The target is a predicted nucleotidyltransferase from Chitinophaga, possibly a single domain of it. Its site is a largely hydrophobic helical face and the neighbouring strand, with charged residues around the rim.

Target sequence: MHTYLTDRLPAIREACLIHRIKTLYVFGSVVDGRFRPGESDIDMWVELKRMRKADQAPTLLQIWLSFQQILACEVDLLPKSAIRGVHFKRYLQLYQVKIFDAEDF

The starting design is a 91-residue minibinder: QELEEEIKIIDSKNSRSLFRWARWLLYLFAAILREAYIDGELSPEEAVEEYRRFLKLIFENFDLSDEEKKELTKEFEKSLEKIKKKIKKNQ

Modelled complex:
């Protein structure tokens, strides 16, 4: 996992607590050695804590805004429900890295 | 081969990632709101209002071009019409 992200993990984890995140994972260039600061985005997927359906997309927007500010780069943020397809799921199982779990706090 | 395709999909997000993420989030929310209406969590009027409010939030928080706003508004109206049709069928 690239040091650009590891240096910012404390701030990311604090934002996870604030924004009702259950688990947060990263994948893509930030974990596979291809990440270039200033050029690459950071790919993430998130599981939210239980909430009203009407709150889910506004919450994802707030999370995205917070992560964009903390990381100062483009963030691609997917909810758990967007994780579809056998090949994408297999890729994630092999390469994803968990960076936050609410049960650890 | 499939791993290369997955890497290409991730890398191509850099070229239009903001617009594609906003559009995708708009579609996701439409599906969520339809489910909430069907499940009785929202009235039809509440679902439409939440959806309109969300489009406003997208425009306020994303730096989109006029062309991107026009395209996203078109997609919004299509999704809204599907929500309205579902409401009429259930009445």
């Amino acid at each position: 996992m690239h040091t650009y992200l590891t240096d910012r993990l404390p701030a990311i984890r604090e934002a996870c607590l604030i924004h009702r995140i259950k688990t947060l994972y990263v994948f893509g260039s930030v974990v596979d050695g291809r990440f270039r600061p200033g050029e690459s985005d950071i790919d993430m997927w998130v599981e939210l804590k239980r909430m009203r359906k009407a709150d889910q997309a506004p919450t994802l927007l707030q999370i995205w805004l917070s992560f964009q500010q903390i990381l100062a780069c483009e963030v691609d943020l997917l909810p758990k429900s967007a994780i579809r397809g056998v090949h994408f799921k297999r890729y994630l199982q092999l390469y994803q890295v968990k960076i936050f779990d609410a049960e650890d706090f | 081969q499939e791993l290369e395709e997955e890497i290409k999909i991730i890398d191509s997000k850099n070229s239009r990632s903001l617009f594609r993420w906003a559009r995708w989030l708009l579609y996701l929310f439409a599906a969520i709101l339809r489910e909430a209406y069907i499940d009785g969590e929202l009235s039809p009027e509440e679902a439409v209002e939440e959806y309109r409010r969300f489009l406003k939030l997208i425009f306020e928080n994303f730096d989109l071009s006029d062309e991107e706003k026009k395209e996203l508004t078109k997609e919004f109206e299509k999704s809204l019409e599907k929500i309205k049709k579902k409401i009429k069928k259930n009445q």

The binder's second and third helices lie against the target helix running from K53 to L65, and the second also reaches the strand around target L77. Every structure and every verdict on binding here comes from computation, not measurement. Each round makes swaps in the baseline, the best design so far.

Round 1 pairs E6R with E41K, and predicted engagement of the target wanes sharply. No reliable pose emerges. Binder E6, in the first helix, only grazes target H87 and F88, whereas loop residue E41 forms a salt bridge with target K53. Replacing that attraction with repulsion is a plausible cause, though the two swaps are not separated.

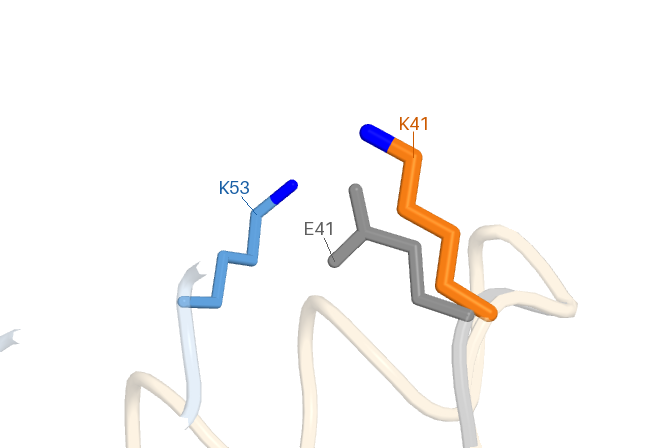
E41K laid onto the earlier pose by target K53, with the old side chain gray, the new one orange and target residues blue. These views use one predicted model apiece and draw its polar contacts as dashes; the text counts only contacts that most of the models share.

In round 2, W21Q increases the binder's predicted affinity and becomes the baseline. In the second helix, W21 packs against target L61, W64 and L77 and hydrogen-bonds to the L77 backbone. Glutamine keeps only the W64 contact, and binder L25 and L33 lose target L60 and A54, respectively. Contacts alone do not explain the gain.

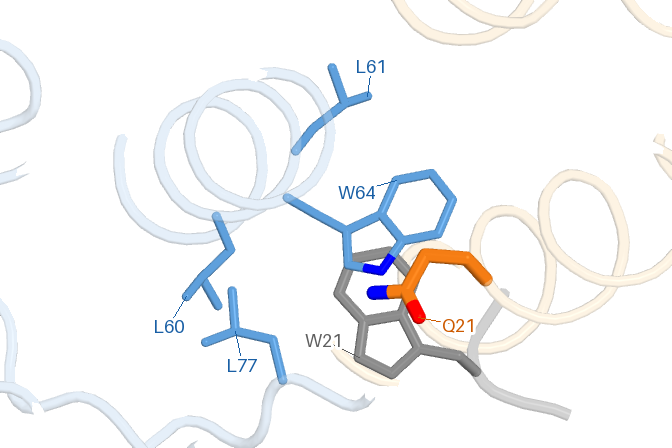
W21Q with target L60, L61, W64 and L77.

Round 3 brings S17A, and the complex is predicted to bind about as tightly as the baseline, which stays. The serine, early in the second helix, brushes target W64 and E74, and alanine rests against E74. The hydroxyl seems dispensable.

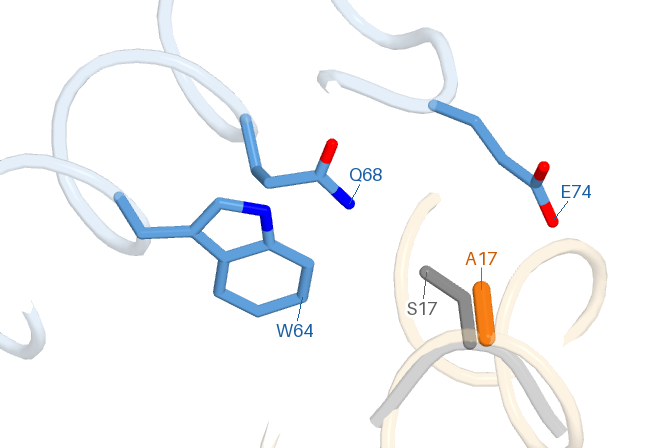
S17A with target W64, Q68 and E74.

When L57I is introduced in round 4, the modelled complex is far weaker. Binder L57 packs against target P58 and L61 from the third helix, but the variant has no dependable pose. Isoleucine is just as hydrophobic but branches next to the backbone, so shape probably matters here.

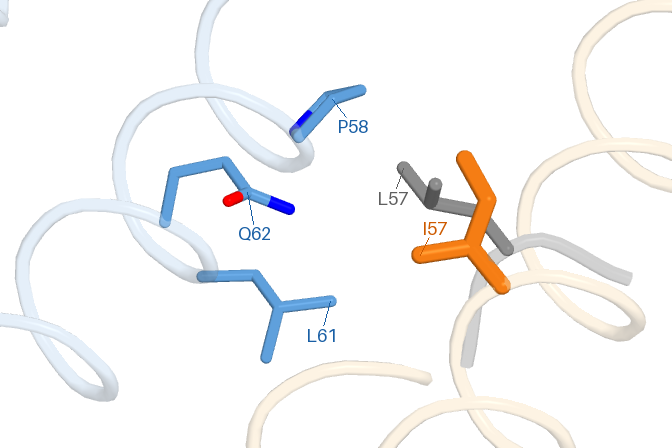
L57I with target P58, L61 and Q62.

Round 5 combines L18F and F54L, and the predicted interface is worse than the baseline's. In the second helix, F18 keeps the leucine's contact with target W64 and adds E74. In the third, L54 still meets target A57, P58 and L61. The pose moves, however: binder F29 trades target A54 and P58 for L61, and I32 trades K53 for Q56 and A57. Either swap could be responsible.

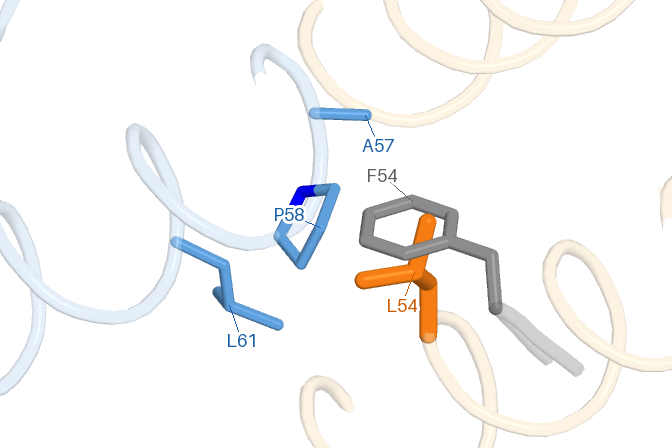
F54L with target A57, P58 and L61.

With L25V in round 6, computed engagement falls steeply. Binder L25 reaches from the middle of the second helix to target L61, and the valine variant cannot be placed with confidence. Shorter and less suited to a helix, valine may leave a gap in the hydrophobic centre.

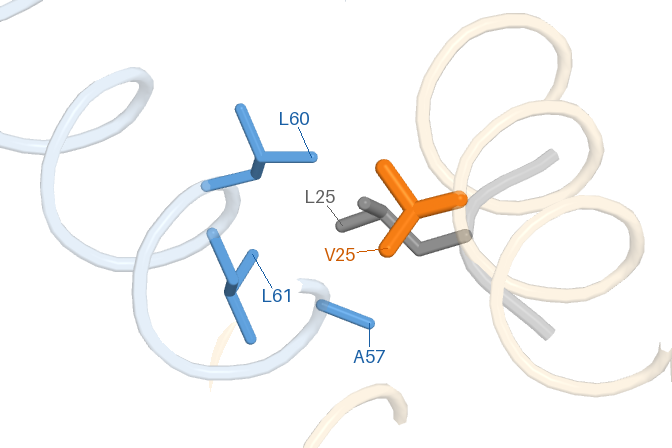
L25V with target A57, L60 and L61.

In round 7, N14D and I58V together greatly decrease predicted affinity. Loop residue N14 has no lasting target contact, and I58 in the third helix only skims target L61. These sparse contacts do not explain why the variant lacks a credible pose, or which swap matters.

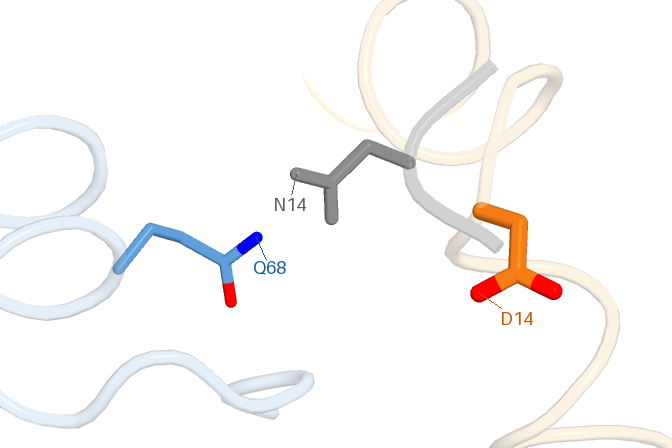
N14D laid onto the earlier pose, with target Q68.

Round 8 makes Q21I, and the complex is expected to bind far less tightly than the baseline. Isoleucine still touches target W64, but distant contacts vanish: binder E41 loses its salt bridge to target K53, and E50 leaves A54. A rigid, branched side chain may seat the helix differently from flexible glutamine.

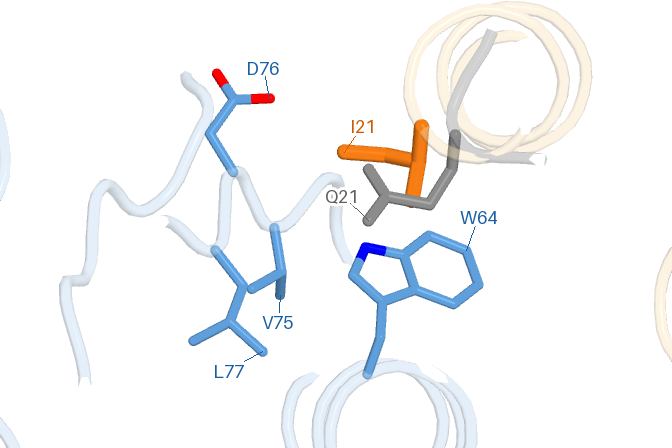
Q21I with target W64, V75, D76 and L77.

When W24M and F54L are introduced in round 9, the predicted complex is weaker. In the second helix, W24 lies against target P79, while methionine merely grazes L77. L54 keeps target A57 and P58 but loses L61. The binder shifts, with F29 again leaving A54 and P58. Both designs carrying F54L share that loss, which hints that the ring helps set the pose, but the swap is never tested alone.

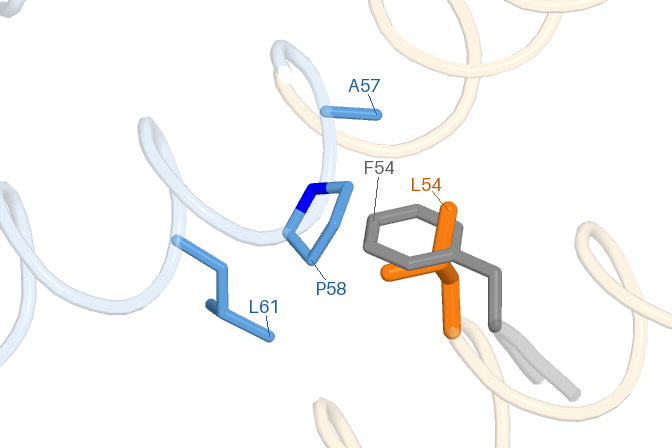
F54L with target A57, P58 and L61.

Round 10 pairs R20Y with F29V, and the computed interface is much worse than the baseline's, with no trustworthy pose. Both sit in the second helix, where R20 hardly reaches target E74 but F29 covers A54, A57 and P58. Losing that broad ring is the likelier cause, although R20Y also removes a positive charge near an acid.

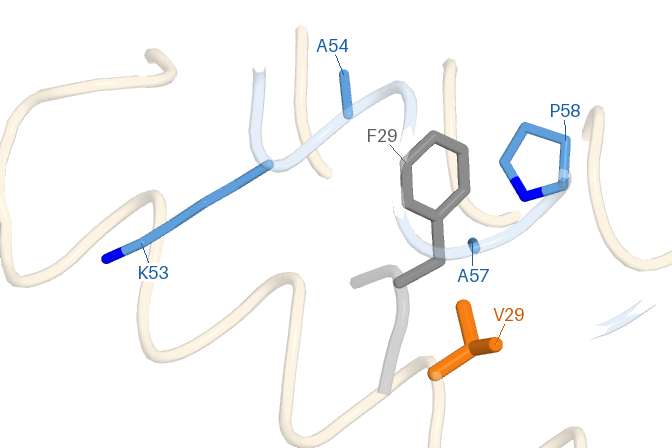
F29V with target K53, A54, A57 and P58.

With Q21M and E35Q in round 11, predicted engagement persists about unchanged, so the baseline stands. Methionine, unbranched like glutamine, keeps the contact with target W64. Near the end of the second helix, Q35 gives up the glutamate's contact with target K53, while binder L33 regains A54. The swaps may each be neutral or may offset one another.

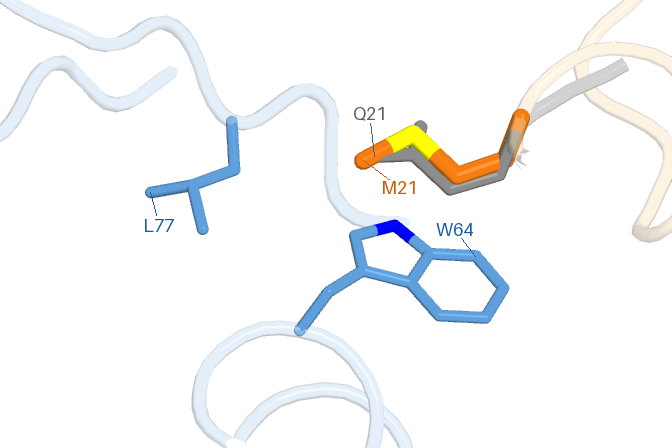
Q21M with target W64 and L77.

In round 12, S17L sharply decreases the binder's modelled affinity. Where serine only grazes the target, leucine presses on D41 and E74. The pose shifts and binder E50 loses target A54. Since alanine is tolerated, the likely trouble is hydrophobic bulk against two acidic residues.

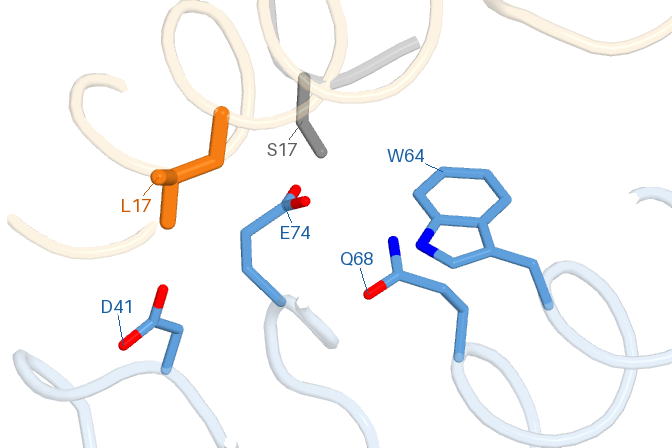
S17L with target D41, W64, Q68 and E74.

Round 13 makes E50W, and the complex is predicted to bind much less tightly than the baseline. Binder E50, in the third helix, touches target A54, and the variant settles into no convincing pose. A large ring may not fit this edge, and the lost charge could also matter.

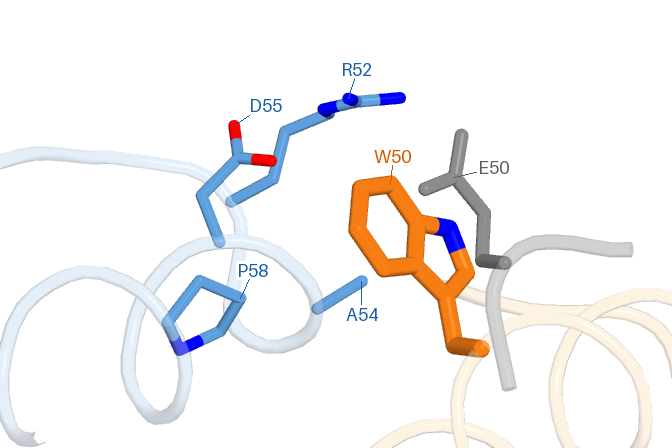
E50W with target R52, A54, D55 and P58.

When I32A and P44E are introduced in round 14, the predicted complex is tighter, and both swaps join the baseline. In the second helix, I32 touches target K53, while alanine meets both K53 and A54. Position 44, in the third helix, has no steady target contact before or after. As the pose shifts, binder Q21 gains a hydrogen bond to the target L77 backbone, L25 reaches L60 and L28 reaches A57. In exchange, binder F29 leaves A54, A36 leaves K53, and the salt bridge from D39 to K53 breaks. The smaller alanine may let the helices settle closer, but P44E could contribute by changing the binder's own structure.

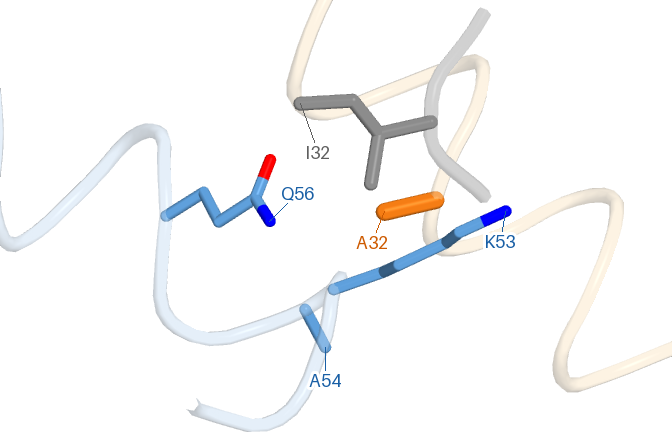
I32A with target K53, A54 and Q56.

For L28F in round 15, the predicted interface is worse than the new baseline's. Binder L28 packs against target A57 from the second helix, and phenylalanine adds Q56 and L60. Elsewhere, binder A32 loses target A54, E35 loses K53 and L57 loses L61. The ring seems to act as a wedge, gaining local contact at the expense of the wider fit.

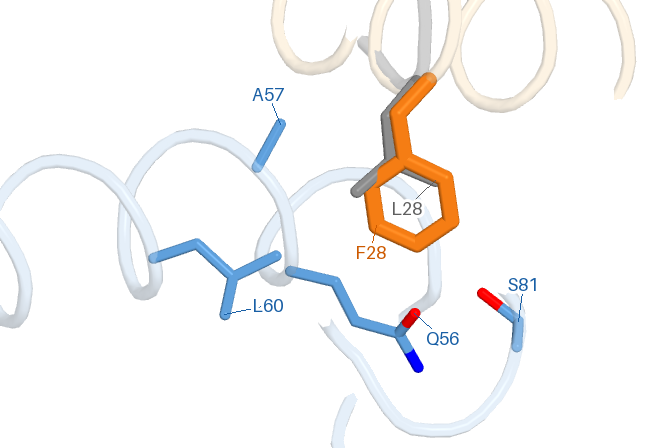
L28F with target Q56, A57, L60 and S81.

Round 16 combines F19L with L28F, and computed engagement wanes. Position 19, in the second helix, makes no consistent target contact with either side chain. F28 now meets target A57 and P79, and binder A32, E35 and L57 lose the same partners as before. L28F therefore seems enough to explain the decline.

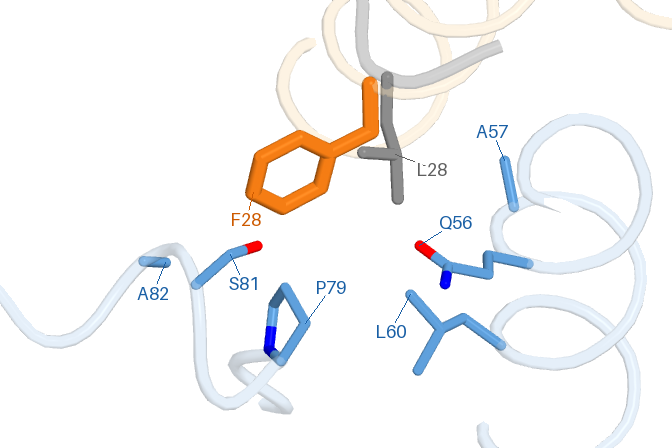
L28F with target Q56, A57, L60, P79, S81 and A82.

In round 17, N14R decreases predicted affinity. Neither side chain holds a contact with the target from this loop, yet the pose moves and binder S17 gains a hydrogen bond to target D41. The contacts offer no clear reason for the loss, which may arise indirectly through the loop's shape.

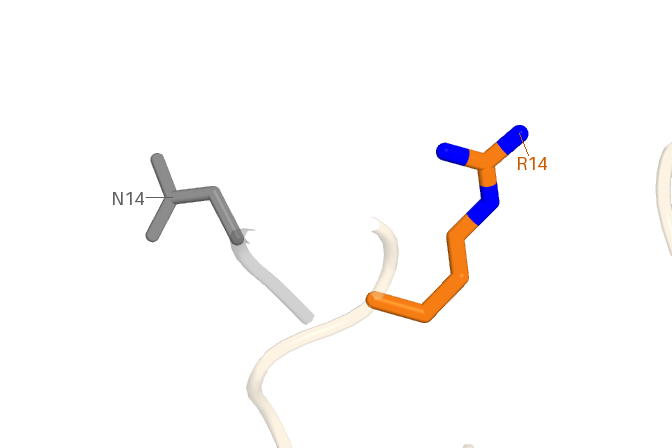
N14R with the old binder laid onto the new pose and no target residue near enough to draw.

Round 18 makes Q21D, and the complex is expected to bind far less tightly than the baseline. Glutamine packs against target W64 and hydrogen-bonds to the L77 backbone, while aspartate does neither. The binder repositions: I10 finds target Y91 and F19 finds L60 and W64, but L18, L25 and L57 lose W64, L60 and L61, respectively. A short, charged side chain probably lacks the reach and is costly to bury here.

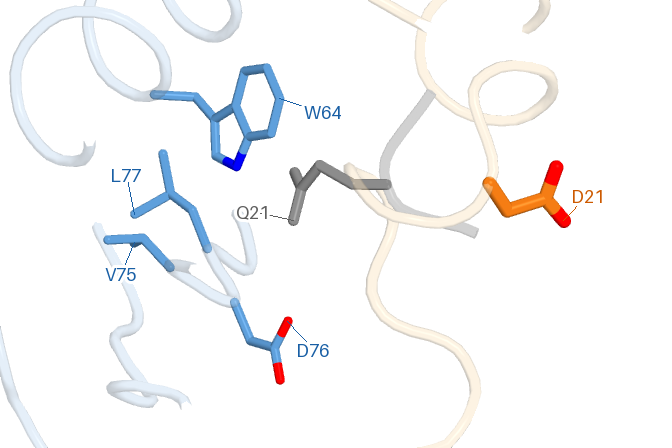
Q21D with target W64, V75, D76 and L77.

The best design overall comes from round 14 and carries W21Q, I32A and P44E. It is predicted to bind far better than the starting design, with a confidently modelled interface.

Its sequence is: QELEEEIKIIDSKNSRSLFRQARWLLYLFAAALREAYIDGELSEEEAVEEYRRFLKLIFENFDLSDEEKKELTKEFEKSLEKIKKKIKKNQ

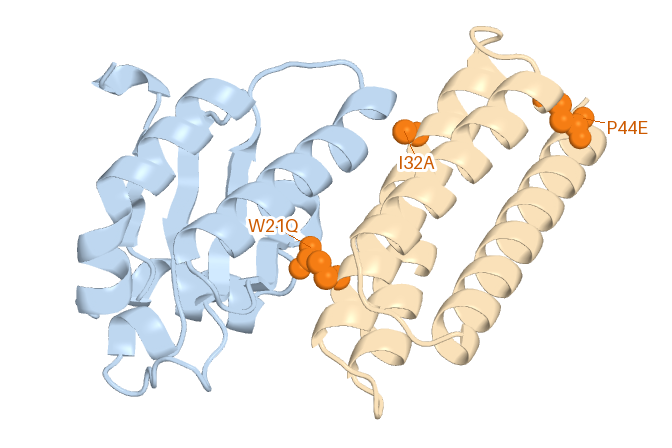
The whole final complex, with the target pale blue, the binder pale orange and side chains that differ from the start as orange spheres.

The predictions favor a closely fitted hydrophobic face over target A57, P58, L60, L61 and W64. Binder L25, L28 and L57 supply much of it, and each fares better as leucine than as the alternative tried. Aromatic W24, F29 and F54 look worth keeping, though they are changed only in paired swaps. Binder L18 and F62 cover target W64, with I58 on L61 and N61 on L65.

At binder position 21, the models prefer glutamine, which can lie against target W64 and hydrogen-bond to the L77 backbone. Methionine appears tolerable, tryptophan does less well, and isoleucine and aspartate do far worse. Small residues suit position 17 and, in the company of E44, position 32. At the rim, binder E35 and E4 form salt bridges with target K53 and R84, although E35 may be dispensable.

The predictions disfavor added bulk at binder positions 17, 28 and 50, branching next to the backbone at 21, 25 and 57, replacement of N14, and possibly positive charge near target K53. Extra contacts at one residue are a poor guide when the rest of the binder has to move to accommodate them.